The target is a type IV Mrr restriction endonuclease domain-containing protein from a Thermoproteota archaeon.

Target sequence: MFCLSAELAEVLSSFQHVSWGESSTHFLLKILSLMKLWKSGFRCFSFERELMGLRPDILGMRRFNQVVEVAWVECGGMNKSWREVKAVGGKLAREVTRRAKLKCRVVYIWAVSSRVCAPEGIQVWFFPEHLLSLAASILSWV

Starting minibinder: MVPLFIYEKNGKGRLVILQPAEDSDKMYIFVFDMDENLVKRKTVKKPKTKKEKREAARKTAEEAD

Computed backbone of the complex, before any changes:
């Protein structure tokens, strides 16, 4: 069952730090991406949980009218191809449609701190200045 | 290494970052709104369990309201 409410976002807000090899840049990109998803209306999130053999950095979900929109975010460098991601995303969309009885669309987002060349159909979120500001805020207190 | 939590109360989203200190039993808590503003910070003793971490994050986010 997929959650589309703010209350369940609170329940799912418990994020286990994936400390196993995660860089500060990668973590900060997840923070910035999550803030942007929240502002776009996403309230159901999954972080770094295995999904059909892949592990999305962030998976966000919202309902817009009779369509479920899934945001699949990859932050920084990837150890998988966008072709693999799109294949699994397609399977996810079909499963969501089957369970929710609603059309499902996946938006693929590459959140980066350095410029990249993304394949067609991949939305790029570029956060170089925001990353520096956020890092300075956190690091100045540690 | 740095855990992340999201809370929503009264329509306001809060993003909580927990940063353990390397050389002490302290943990720093940072609360951001969704516009990247730091709205609260706090230092606590490092929790021993995930449940305690979540409760510390929740309490600090509530204090920011």
């Amino acid at each position: 069952m997929f959650c589309l409410s703010a209350e369940l976002a609170e329940v799912l807000s418990s994020f286990q730090h994936v400390s196993w090899g995660e860089s500060s840049t990668h973590f900060l990109l997840k923070i910035l991406s999550l803030m942007k998803l929240w502002k776009s209306g996403f309230r159901c999130f999954s972080f770094e949980r295995e999904l059909m053999g892949l592990r999305p950095d962030i998976l966000g979900m919202r309902r817009f009218n009779q369509v479920v929109e899934v945001a699949w975010v990859e932050c920084g460098g990837m150890n998988k191809s966008w072709r693999e991601v799109k294949a699994v995303g397609g399977k996810l969309a079909r499963e969501v449609t089957r369970r929710a009885k609603l059309k499902c669309r996946v938006v693929y987002i590459w959140a980066v701190s350095s410029r990249v060349c993304a394949p067609e159909g991949i939305q790029v979120w570029f956060f170089p200045e925001h990353l520096l500001s956020l890092a300075a805020s956190i690091l100045s207190w540690v | 290494m740095v855990p992340l939590f999201i809370y929503e109360k009264n329509g306001k989203g809060r993003l909580v970052i927990l940063q353990p200190a390397e050389d002490s039993d302290k943990m720093y808590i940072f609360v951001f709104d969704m516009d990247e503003n730091l709205v609260k910070r706090k230092t606590v003793k490092k929790p021993k369990t995930k449940k305690e971490k979540r409760e510390a994050a929740r309490k600090t986010a509530e204090e920011a309201d």

All structures and binding outcomes here are computational predictions, and none has been measured.

## Mutant 1

F5V/Y7F/E8Q/L38I ranks far worse than the starting design, which remains the baseline. Binder strand residue Glu8 originally lies against target Trp38 and forms a salt bridge with target Arg43. Neutral glutamine would forfeit that charge pairing, but the mutant cannot be placed reliably, so the cause stays open.

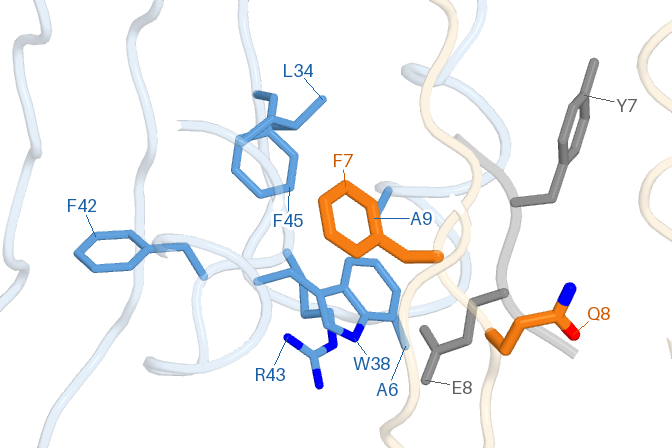
Y7F/E8Q laid onto the baseline pose, with old side chains gray, new ones orange and target residues, including Trp38 and Arg43, blue. Dashes in these pictures mark polar contacts in a single prediction; the description keeps to bonds found in a majority of the models.

## Mutant 2

I6V/E36R is predicted to be damaging and is dropped. Binder Val6 still meets target Leu34, Trp38 and Phe45, though with less bulk than isoleucine. In a binder loop, Arg36 keeps glutamate's contacts with target Leu32 and Met35 but loses His130. The pose shifts, and either replacement could be responsible.

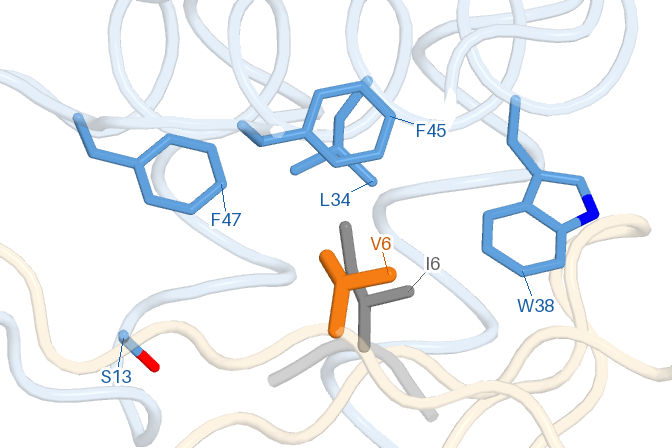
I6V beside target Leu34, Trp38 and Phe45.

## Mutant 3

V2T/P3E ranks better and becomes the baseline. Binder Thr2, shaped much like valine, stays against target Phe27 and hydrogen-bonds to the backbone of target Gln16, replacing Val2's backbone bond to target His17. Binder Glu3 makes no lasting contact, so threonine seems the likelier contributor, though neither is tested alone.

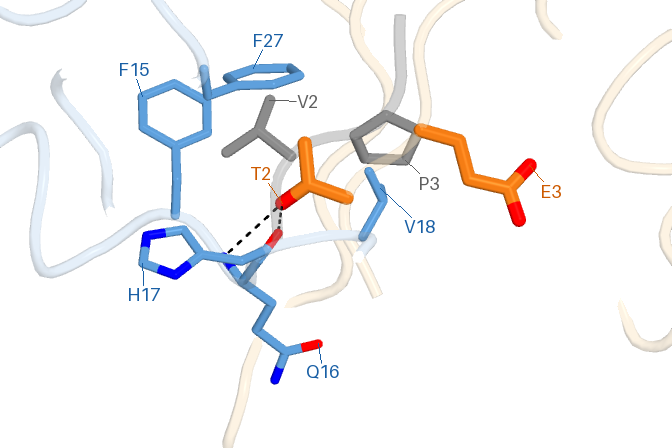
V2T/P3E near target Gln16, His17 and Phe27.

## Mutant 4

Y7F/T43I is predicted to be tolerated, ranking about level with the baseline, and is not kept. Neither binder strand position steadily touches the target before or after, which fits the neutral result despite a shift in pose.

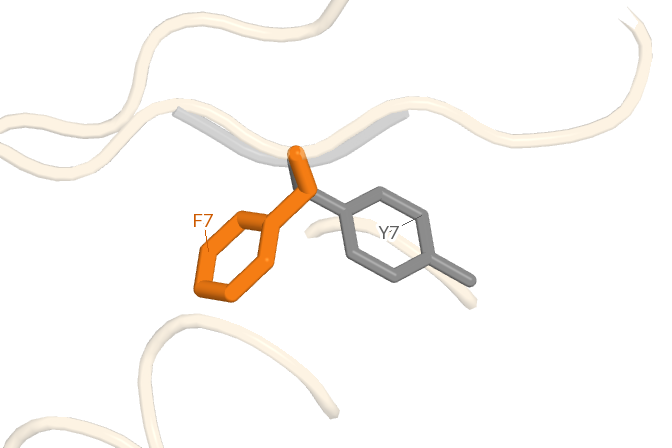
Y7F, with no target residue close enough to draw.

## Mutant 5

L4M/L38K ranks far worse and is discarded. In the baseline, binder Leu4 rests on target Leu34, while binder Leu38 only grazes target Ser137 and Ser140. Flexible methionine may fit less well than branched leucine, or lysine's charge may be unwelcome; no dependable pose is available to distinguish these.

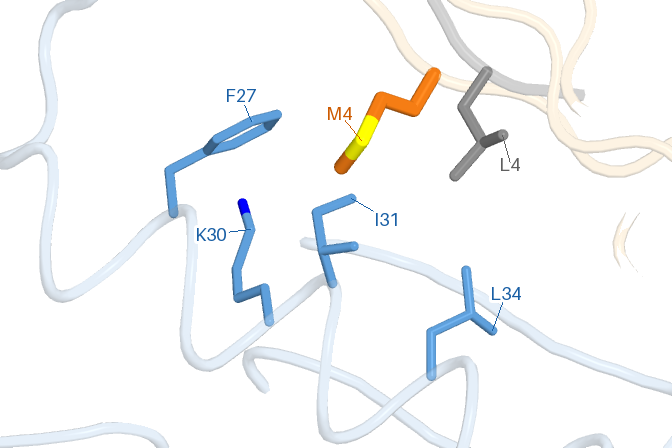
L4M among target Phe27, Lys30, Ile31 and Leu34.

## Mutant 6

T2P/K9I/Q19M is predicted to be advantageous, and all three are carried forward. Binder Pro2 and Met19 give up hydrogen bonds to the target backbone but remain against target Phe27 and Phe15, respectively. Binder position 9 stays out of contact. As the pose shifts, binder Leu4 gains target Lys30 and binder Glu8 loses its salt bridge. Nonpolar packing may matter more here than those polar links.

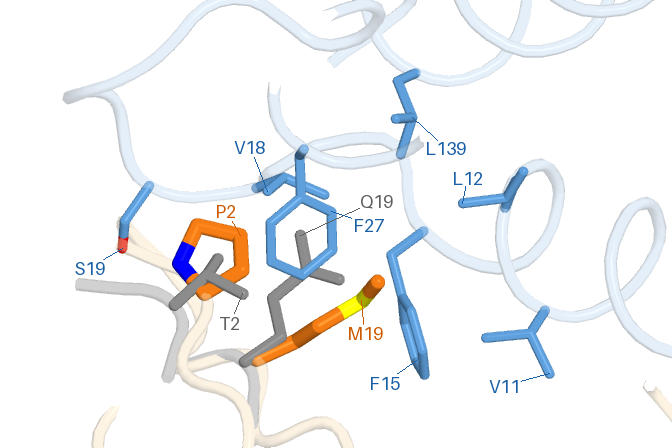
Q19M and T2P near target Phe15 and Phe27, with the old binder laid onto the new pose.

## Mutant 7

With Y28M/F30K/E36I, the design ranks far worse, so the baseline stands. Binder Lys30 gains a hydrogen bond to the backbone of target Trp141, and binder Ile36 trades target Leu32 for Ala135, Ile138 and Leu139. However, the binder moves, its Leu15 leaving target Leu34 and its Phe32 leaving target Met35. The new contacts apparently fail to repay the disturbed hydrophobic packing.

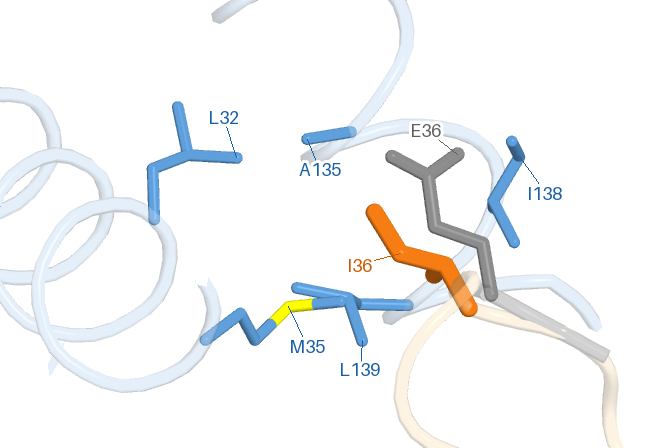
E36I near target Met35, Ile138 and Leu139, with the old binder laid onto the new pose.

## Mutant 8

L4F/G13E/F30Y/R41K is predicted to be very damaging and is rejected. Of these binder residues, only Leu4 is well engaged beforehand, nestled among target Phe27, Lys30, Ile31 and Leu34. Phenylalanine could crowd that site, while glutamate adds bulk and charge near target Trp38. Without a credible pose, both explanations are tentative.

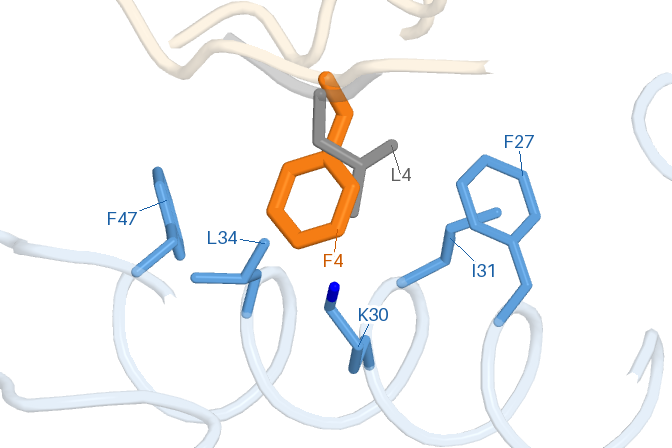
L4F laid onto the baseline pose near target Phe27, Ile31 and Leu34.

## Mutant 9

E8L/I17L/E22Q/R41Y ranks far below the baseline and is set aside. Beforehand, binder Glu8 lies on target Trp38, and binder Ile17 on target Phe27 and Ile31. Leucine branches differently from isoleucine and might spoil that fit, but the mutant's placement is too uncertain to single out any replacement.

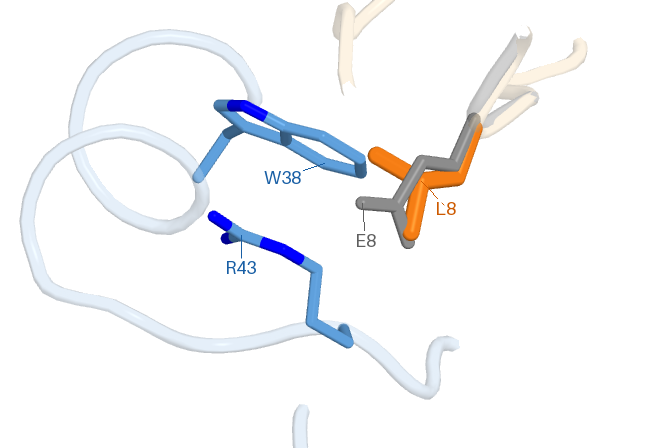
E8L laid onto the baseline pose beside target Trp38 and Arg43.

## Mutant 10

For M1L/E8K/D35N the prediction is strongly damaging, and nothing is kept. Binder positions 1 and 8 still touch target Gly21 and Trp38, respectively, but binder Asn35 loses aspartate's salt bridge to target Lys39. Removing two acids and adding a base plausibly suits this positively charged part of the target poorly.

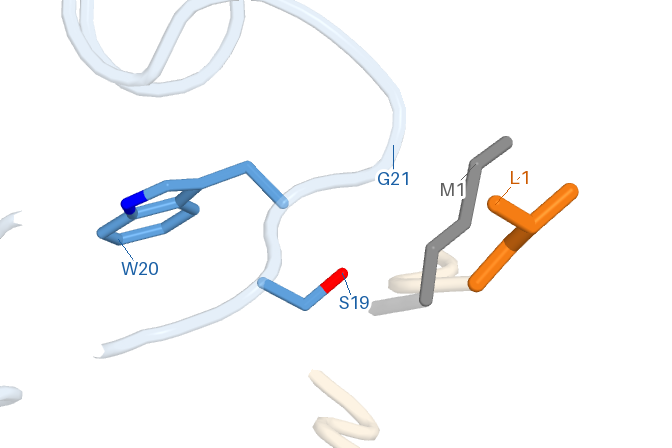
M1L beside target Ser19, Trp20 and Gly21.

## Mutant 11

M1Q/I6P/I29V ranks better, giving a new baseline. Binder Pro6 retains isoleucine's contacts with target Leu34, Trp38 and Phe45 and adds Phe47. Proline often disrupts strands, but its compact ring may suit this aromatic patch. Binder Gln1 loses target Gly21 and binder Val29 makes no stable contact, although either might still contribute.

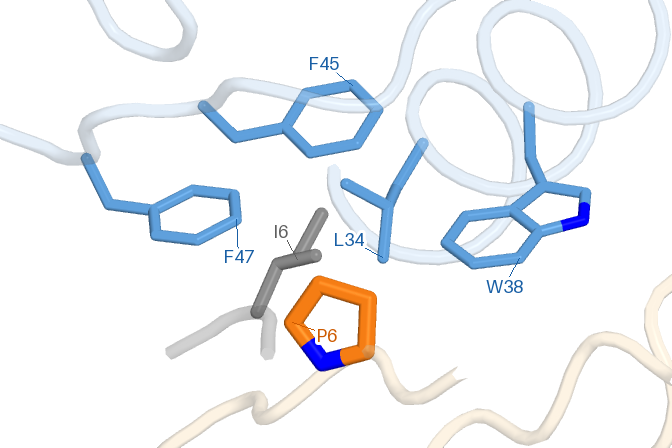
I6P against target Leu34, Trp38, Phe45 and Phe47.

## Mutant 12

L4E/M19F/D35N is predicted to be severely damaging and is dropped. No trustworthy pose emerges, but the old contacts suggest reasons. Binder Glu4 would put a charge against nonpolar target Phe27 and Ile31, binder Phe19 would add bulk near target Ile138, and binder Asn35 cannot form the salt bridge to target Lys39.

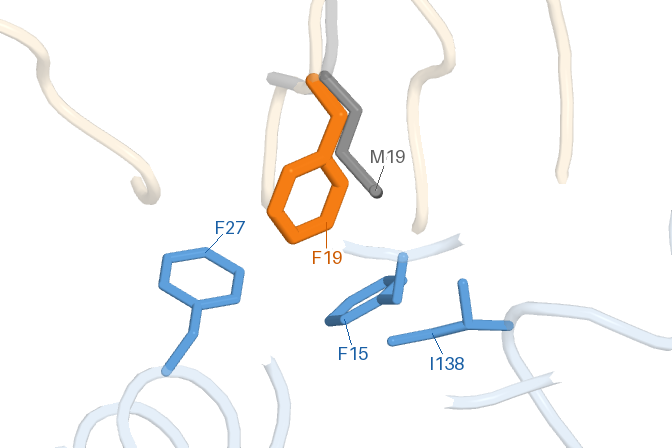
M19F laid onto the baseline pose near target Phe15, Phe27 and Ile138.

## Mutant 13

L15V/D33E/R41D ranks far worse, leaving the baseline unchanged. There, binder Leu15 meets target Ile31, Leu34 and Met35, and binder Arg41 lies against target Trp141. Short, acidic aspartate would probably replace arginine poorly beside an aromatic ring, but the mutant has no reliable pose in which to check this.

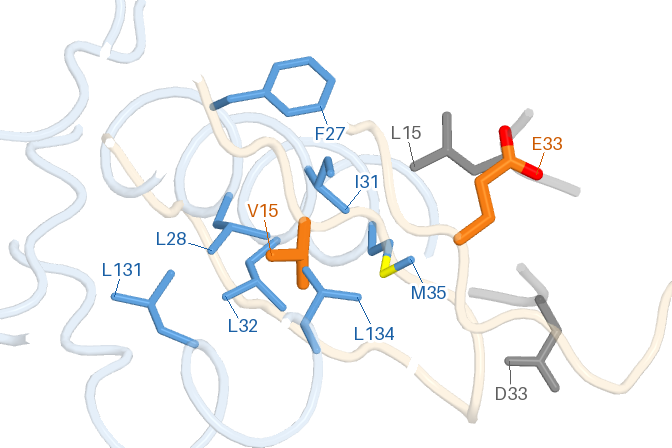
L15V/D33E laid onto the baseline pose near target Ile31, Leu32 and Met35.

## Mutant 14

E8D/E22M/R41K ranks about the same and is not adopted. Binder Asp8 and Lys41 preserve their predecessors' charges and their respective contacts with target Trp38 and Trp141, which may explain the tolerance. Binder Met22 newly reaches target His17, with no evident net benefit.

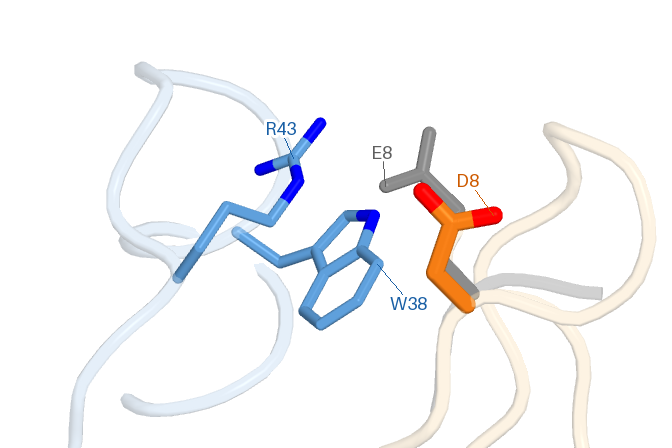
E8D beside target Trp38 and Arg43.

## Mutant 15

P6M/L38E/R41Q is predicted to be highly damaging and is discarded. Methionine removes the binder's proline ring from the patch around target Phe45 and Phe47, and glutamine removes the positive charge beside target Trp141. Either could matter, though no convincing complex is modelled. Binder Leu38 has no persistent contact to lose.

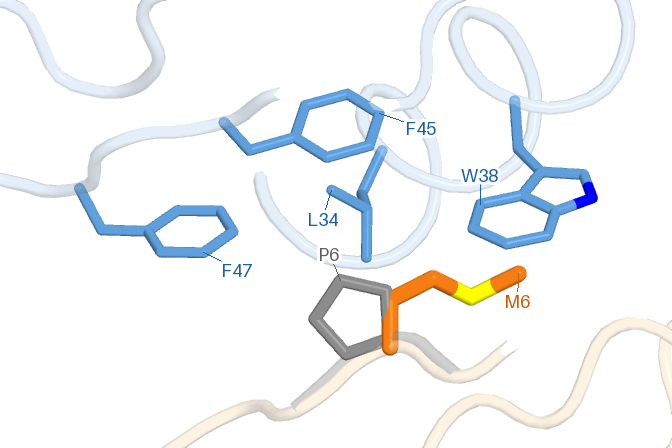
P6M laid onto the baseline pose near target Trp38, Phe45 and Phe47.

## Mutant 16

L15A/V39L/K50E/T60V ranks better and is kept. Binder Ala15 only brushes target Leu34 and Met35, where leucine packed firmly. Meanwhile, binder Leu4 trades target Lys30 for Leu34 and Phe47, and binder Pro6 loses target Trp38. Alanine may let the neighbouring strand settle differently, but the other three replacements, all without steady target contacts, could act through the fold.

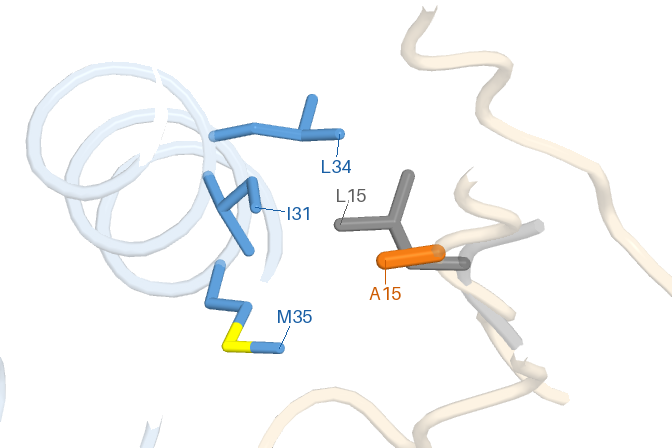
L15A beside target Ile31, Leu34 and Met35.

## What this target wants

Mutant 16 is the best design overall, ranking far better than the start with a confidently predicted interface.

Final sequence: QPELFPYEINGKGRAVILMPAEDSDKMYVFVFDMDENLLKRKTVKKPKTEKEKREAARKVAEEAD

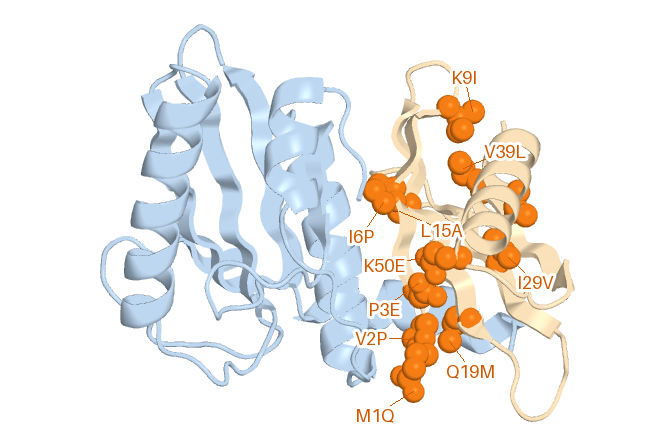
The final complex, with the target pale blue, the binder pale orange and side chains that differ from the start as orange spheres.

The predictions favor a largely nonpolar binder sheet against the target's helices. Binder Pro2, Leu4, Pro6 and Ile17 cover the patch formed by target Phe27, Ile31, Leu34 and Phe47. Binder Met19 and aromatic Tyr28, Phe30 and Phe32 cover target Leu134, Ile138 and Trp141, while binder Met34 lies on target Met35 and Trp38.

Around this core, they favor keeping the binder's charges: Glu8 or Asp8 by target Trp38, Asp35 paired with target Lys39, Glu36 hydrogen-bonded to target His130, and Arg41 or Lys41 on target Trp141.

Changes to avoid in the binder include replacing Leu4 or Phe30 and removing those charges, although each was tried only alongside other replacements. Size alone gives no rule at binder position 15, where alanine appears in an improved mutant and valine in a much poorer one. Overall, the predictions favor preserving the fit of the hydrophobic core over adding contacts at its edge.